# Editing a minibinder against a DUF4919 domain-containing protein

The starting design is a 79-residue minibinder that lays two helices against its target, a DUF4919 domain-containing protein from Dysgonomonas. All structures and outcomes described here are computed predictions, not experimental measurements.

Target sequence: MKKYLFIAVAMLGSVTIVNAQTVTKRVVDRTNKGDSKTHYNYLLLDAVNYSDAAYSRYEKLVQDVWDKKSNANLTKNKIEALEEIDKYLTTVKETPIYKGGESYQLAVLAYLSAVKDKVIALEHLGTLGDDANTDAIVYNKASAKFTDISNEAIDLRNNVRDKKSEYEKTFYIQK

Starting design: SEAFKGLSDKEQNDLFLAKPVHRFARRAVREGKNREAVLEMLAFQRERSKGSKPVAALLDSIRDALLAGDEEFLDSISF

Modelled complex:
């Protein structure tokens, strides 16, 4: 059981185990009980989208620290983001390859690794950008490294799109 | 902010990287120090952003305001 939406119920005189219901509908709702090739496609796509969301939350936090809207610990939050992306990476690694999906799955794995590298590079840059006395040479080197890693991630994300399209053309039944 | 709509992913990264350099420029004017270091950061980011016309123009404006000591203009910039 994953996570449920529970409706809190006033429990005057009766306790329905309200409770236990609403369970992990996310996975069930998303599968929509389609065929295996569609479920496989959604699993890979979700890993990409959730990893992108994890990065976006971390990037927003770095901006908030720079703008003095937060005093969050960037190292701690980096670790949490990486642990989350590692869960998606593990899920994809352990997913049996659906027929025709090998290149698609490999593209997703490479992209998720690149998202991790981007989080790591951003934490370094975030720390330097928060330090008013940062040396210009050190800052410029970190900025260049983040740019290079970001450009690589963009190329890998485009490759995921291309391999997903190839997978869909071969085996996906459009309705 | 209309100037920054429709940016490619690479241009969006260039825009993101302009944020800390803008903050350094504001601070340099406010505190009266580190101007040369910030000019070096600006020049570096400007060169890497030359394929991103709106971002390059933004960085040029930040540089000119830093050279002029124009804190009000630097504080007025939002992106």
């Amino acid at each position: 059981m994953k996570k449920y939406l529970f409706i809190a119920v006033a429990m005057l005189g009766s306790v329905t185990i309200v409770n236990a219901q609403t369970v992990t509908k996310r996975v069930v709702d998303r599968t929509n009980k389609g065929d295996s090739k569609t479920h496989y496609n959604y699993l890979l796509l979700d890993a990409v989208n959730y990893s992108d969301a994890a990065y976006s939350r971390y990037e927003k936090l770095v901006q908030d620290v720079w703008d003095k809207k937060s005093n969050a610990n960037l190292t701690k939050n980096k670790i949490e983001a990486l642990e989350e992306i590692d869960k998606y990476l593990t899920t994809v690694k352990e997913t049996p390859i659906y027929k025709g999906g090998e290149s698609y799955q490999l593209a997703v794995l490479a992209y998720l690794s690149a998202v991790k590298d981007k989080v790591i590079a951003l934490e370094h840059l975030g720390t330097l950008g928060d330090d008013a006395n940062t040396d210009a040479i050190v800052y410029n080197k970190a900025s260049a490294k983040f740019t290079d890693i970001s450009n690589e991630a963009i190329d890998l994300r485009n490759n995921v799109r291309d391999k997903k399209s190839e997978y869909e053309k071969t085996f996906y039944i459009q309705k | 902010s209309e100037a920054f709509k429709g940016l490619s992913d690479k241009e969006q990264n260039d825009l993101f990287l302009a944020k800390p350099v803008h903050r350094f420029a504001r601070r340099a004017v406010r505190e009266g120090k580190n101007r040369e270091a910030v000019l070096e950061m600006l020049a570096f980011q400007r060169e890497r952003s030359k394929g991103s016309k709106p971002v390059a123009a933004l960085l040029d404006s930040i540089r000119d305001a830093l050279l002029a000591g124009d804190e009000e203009f630097l504080d007025s910039i939002s992106f």

On the binder's first helix, D9 and K10 lie against target I154, while F16 settles among target E59, Q63, W66, L122 and F146. Further along, binder P20 and R23 meet target W66, and binder P20, V21 and F24 gather around target Y139. The second helix brings E40, M41, F44, Q45 and R48 to the target stretch from A136 to D148.

## R to F at position 23

Carrying R to F at position 23, the binder is predicted to attach far less firmly than the starting design. The arginine rests on target W66 and hydrogen-bonds to the backbone of W66 and G129. Phenylalanine only grazes these residues, and the pose shifts, probably because its ring cannot replace those bonds.

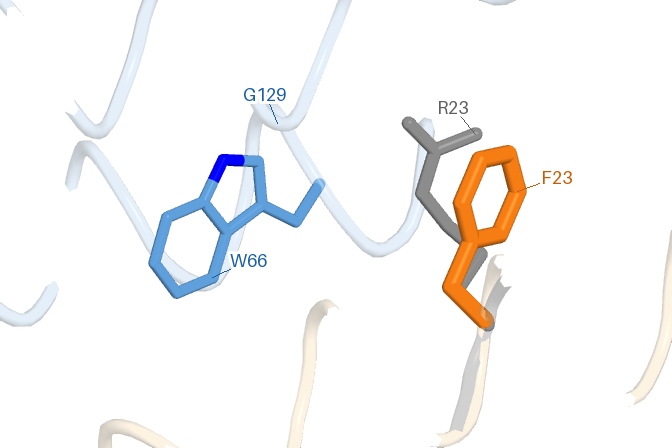
R to F at position 23, with the old binder laid onto the new pose, the old side chain gray, the new one orange, and target W66 and G129 blue. Each close-up shows one of several predicted models, with close polar atoms joined by dashes; the discussion ignores those that don't recur across predictions.

## D to W at position 9

Calculations indicate that D to W at position 9 disfavors complex formation. Either side chain touches target I154, but the pose shifts. Binder K19 trades target Q63 for a salt bridge with D67, and binder F24 leaves target G129. The bulky indole may be nudging the helix out of place.

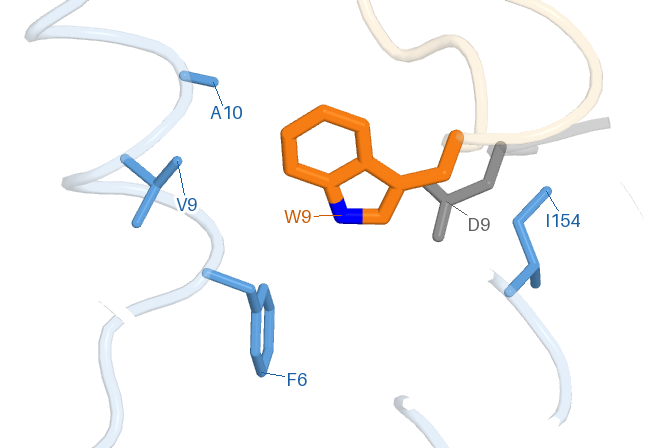
D to W at position 9, beside target F6, V9, A10 and I154.

## Q to I at position 45 and R to W at position 48

Pairing Q to I at position 45 with R to W at position 48 is predicted to be strongly unfavorable. Binder Q45 hydrogen-bonds to target S143, and binder R48 forms a salt bridge with target D148. The replacements cannot reproduce these bonds, but the variant has no reliable pose, and neither edit can be singled out.

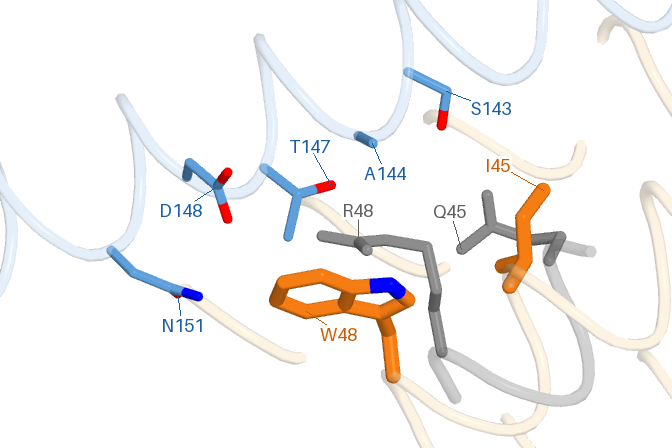
Q to I at position 45 and R to W at position 48, with target S143, A144, T147, D148 and N151.

## K to W at position 10

The variant with K to W at position 10 is modelled as a severely compromised binder. Tryptophan touches target N151 and I154 as lysine does, so the contacts do not explain the drop. Losing a positive charge near target D155 is one possible cause.

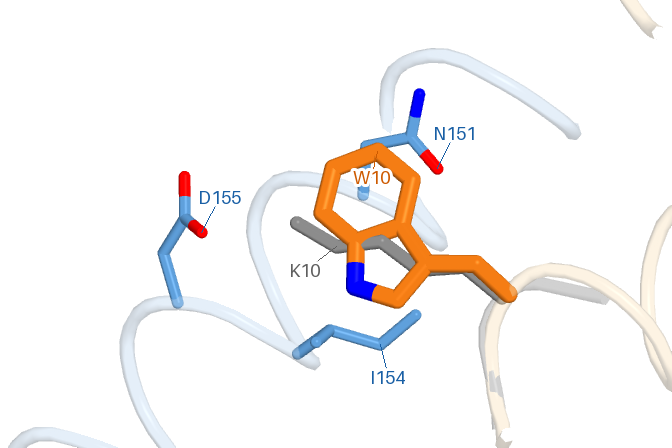
K to W at position 10, with the old binder laid onto the new pose, near target N151, I154 and D155.

## D to N at position 9 and V to F at position 21

With D to N at position 9 and V to F at position 21, predicted affinity falls sharply. The original residues touch target I154 and Y139 respectively, whereas the variant cannot be placed with confidence. Phenylalanine may crowd Y139, although the lost charge at position 9 could also matter.

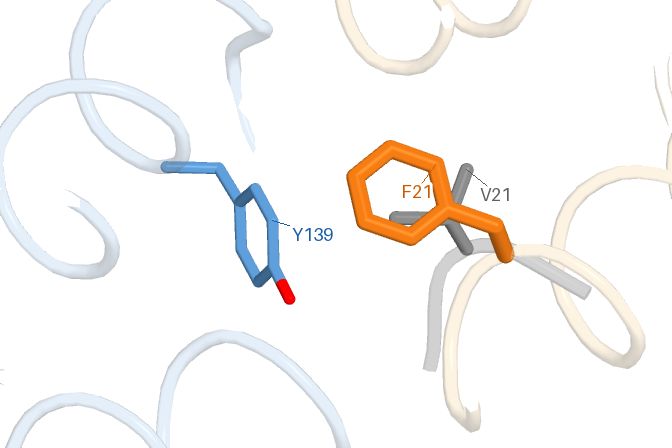
V to F at position 21 beside target Y139, with the variant laid onto the earlier design's pose.

## F to Y at position 44

With F to Y at position 44, the binder is expected to hold the target much less firmly. Phenylalanine lies against target N140 and A144, and no dependable pose emerges for tyrosine. The added hydroxyl may lack either room or a hydrogen-bonding partner.

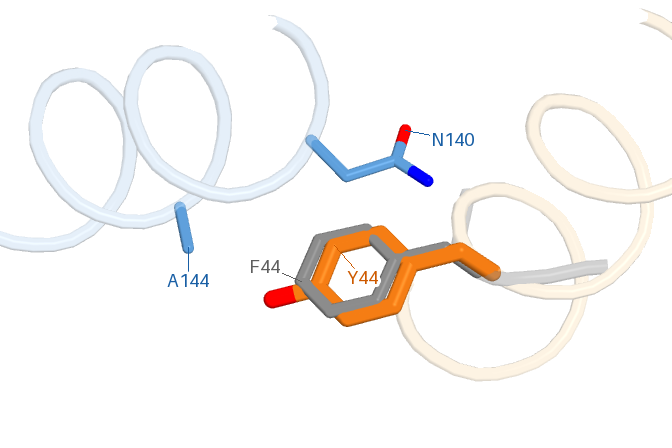
F to Y at position 44, with target N140 and A144.

## P to H at position 20

Calculations indicate that P to H at position 20 favors complex formation. Proline simply rests against target W66 and Y139. Histidine hydrogen-bonds to both and also reaches target L125 and G129, suggesting that it fills the site better while suiting its polar groups. Elsewhere, binder K10 and R23 gain salt bridges with target D155 and D67 respectively. This variant replaces the start as the best design so far.

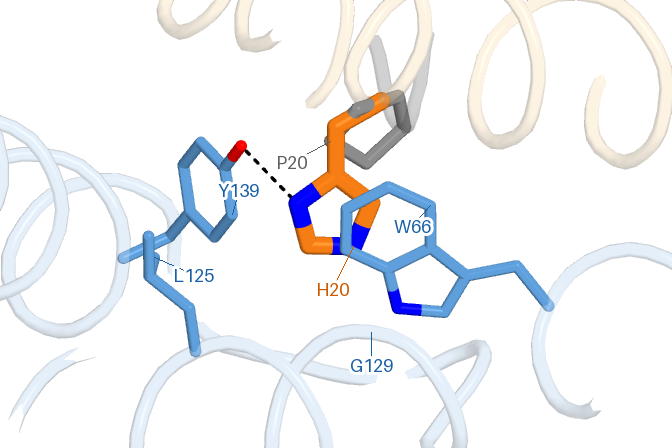
P to H at position 20, among target W66, L125, G129 and Y139.

## K to R at position 10 and F to M at position 24

Together, K to R at position 10 and F to M at position 24 are predicted to be favorable. Arginine preserves the packing against target N151 and I154 and the salt bridge with D155. Methionine keeps target Y139 but gives up G129 and T134. Binder R27 gains a hydrogen bond to the backbone of target D131, while binder Q45 loses its bond to target S143. The credit cannot be divided, and both edits join H20 in the best design so far.

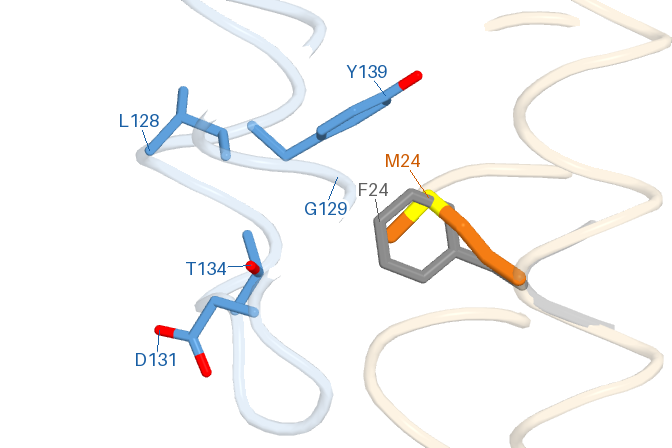
F to M at position 24, with target L128, G129, D131, T134 and Y139.

## R to Y at position 23 and M to L at position 41

The variant combining R to Y at position 23 and M to L at position 41 is modelled as a far poorer binder. Beforehand, R23 leans on target W66, and M41 on target T134, A136 and Y139; afterwards, the pose is uncertain. The result echoes the earlier aromatic edit at position 23, though leucine may contribute.

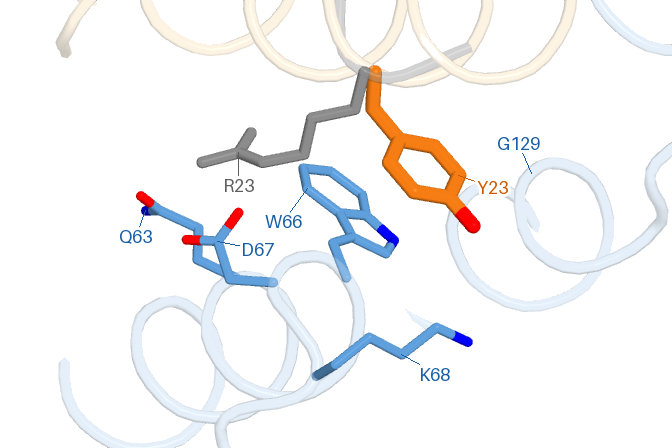
R to Y at position 23, with the variant laid onto the earlier design's pose, near target Q63, W66, D67, K68 and G129.

## H to R at position 20

With H to R at position 20, predicted affinity decreases relative to the best design so far. Arginine still touches target W66 and Y139, but hydrogen-bonds to the backbone of G129 instead and loses L125. Binder R27 also loses its bond to target D131. The longer, charged side chain probably fits this site less comfortably.

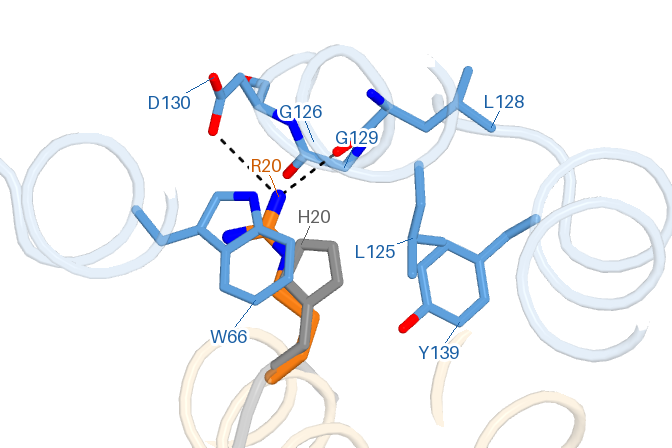
H to R at position 20, with target W66, L125, G129 and Y139.

## M to I at position 41

Carrying M to I at position 41, the binder is predicted to attach about as firmly as before. Isoleucine loses target T134 but retains A136 and Y139, which may be enough hydrophobic packing here. The edit is not carried forward.

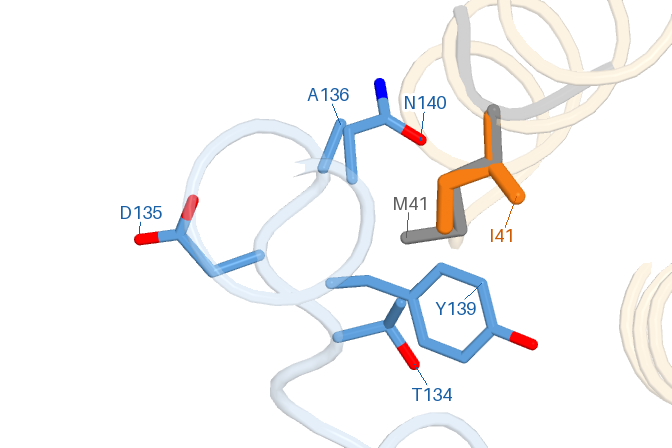
M to I at position 41, near target T134, A136 and Y139.

## A to K at position 37

Calculations indicate that A to K at position 37, in the second helix, disfavors complex formation. Alanine only brushes target T134 and A136, whereas lysine packs against A136 and hydrogen-bonds to the backbone of A132 and T134. However, binder H20 loses target L125, binder V21 loses target Y139, and binder R27 comes near the like charge of target K68. These shifts may offset the new bonds, but the cause remains unclear.

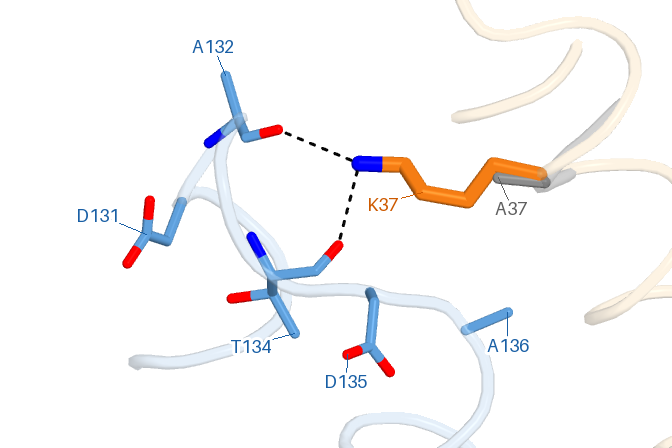
A to K at position 37, with the old binder laid onto the new pose, near target A132, T134 and A136.

## N to H at position 34 and M to I at position 41

Combining N to H at position 34 with M to I at position 41 has essentially no predicted effect. In the binder's loop, asparagine hydrogen-bonds to the backbone of target A132 and T134, and histidine bonds to that of D131 instead. Isoleucine again keeps target A136 and Y139. One grip on the target's loop seems to substitute for another, and neither edit is kept.

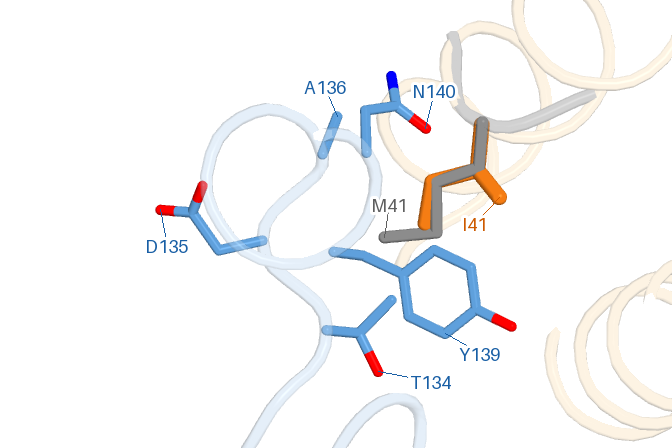
M to I at position 41, with target T134, D135, A136, Y139 and N140.

## H to Q at position 20

The variant with H to Q at position 20 is modelled as roughly equivalent to the best design so far. Glutamine keeps the packing against target W66 and L125 and the hydrogen bond to Y139, though not the bond to W66. A polar side chain of similar reach apparently serves as well. Histidine stays.

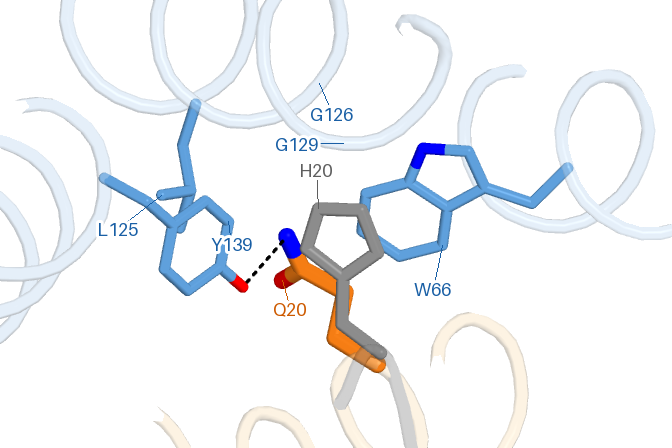
H to Q at position 20, among target W66, L125, G126, G129 and Y139.

## A to K at position 37 and G to N at position 51

With A to K at position 37 and G to N at position 51, predicted affinity about matches the best design so far. Lysine again bonds to the backbone of target A132 and T134, while binder H20 exchanges its bonds to target W66 and Y139 for one to the G129 backbone. Loop position 51 makes no lasting target contact with either residue, so it is unclear how asparagine offsets the cost of lysine alone. Neither edit is retained.

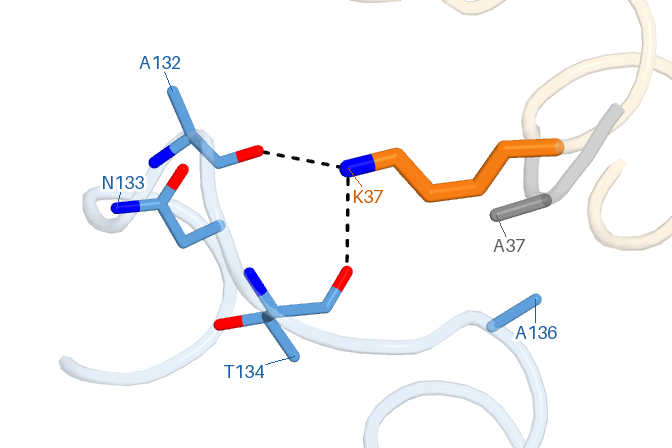
A to K at position 37, beside target A132, N133, T134 and A136.

## R to F at position 27

Carrying R to F at position 27, the binder is expected to attach with about equal firmness. From the first helix, arginine hydrogen-bonds to the backbone of target G129, D130 and D131. Phenylalanine instead lies against target K68, which may compensate. Binder H20 again moves its hydrogen bonding to target G129. Arginine is retained.

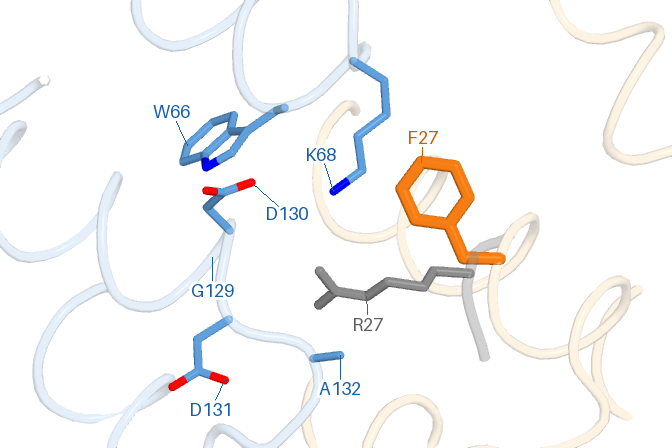
R to F at position 27, with target W66, K68, G129, D130, D131 and A132.

## The final design and what the target asks of a binder

The best design overall carries P to H at position 20, K to R at position 10 and F to M at position 24. It is predicted to bind far better than the start, through a confidently modelled interface.

Final design: SEAFKGLSDREQNDLFLAKHVHRMARRAVREGKNREAVLEMLAFQRERSKGSKPVAALLDSIRDALLAGDEEFLDSISF

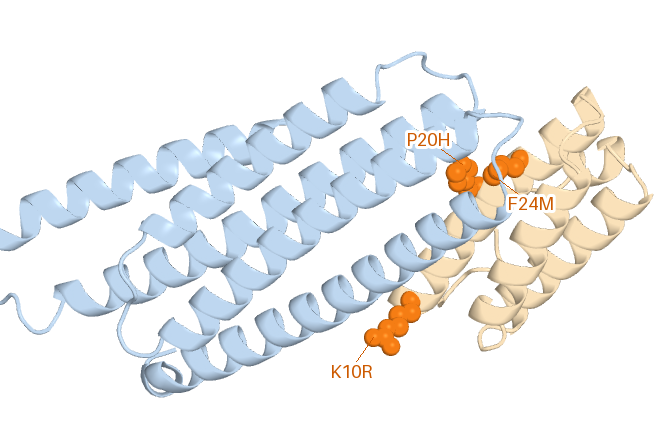
The whole final complex, with the target pale blue, the binder pale orange and the side chains that differ from the start as orange spheres.

The predictions favor an interface built around target W66 and Y139, met by a medium-sized polar residue at binder position 20. Histidine or glutamine suits it better than proline or arginine, although no particular hydrogen bond appears indispensable. Binder F16, L17, V21, M24 and M41 supply the surrounding hydrophobic packing, with isoleucine tolerated at 41; positions 16 and 17 remain untested.

Around this core, the predictions favor a positive side chain at binder position 10 facing target D155, arginine at 23 and phenylalanine at 44. They also favor keeping the polar pair at 45 and 48. Binder positions 27 and 34 reach the target's loop but accept other chemistry.

They disfavor tryptophan at binder position 9 or 10, phenylalanine at 23, tyrosine at 44 and lysine alone at 37. Aromatic residues at 21 and 48 and tyrosine at 23 are also suspect, though tried only alongside other edits. A new contact is best judged together with what it displaces elsewhere in the interface.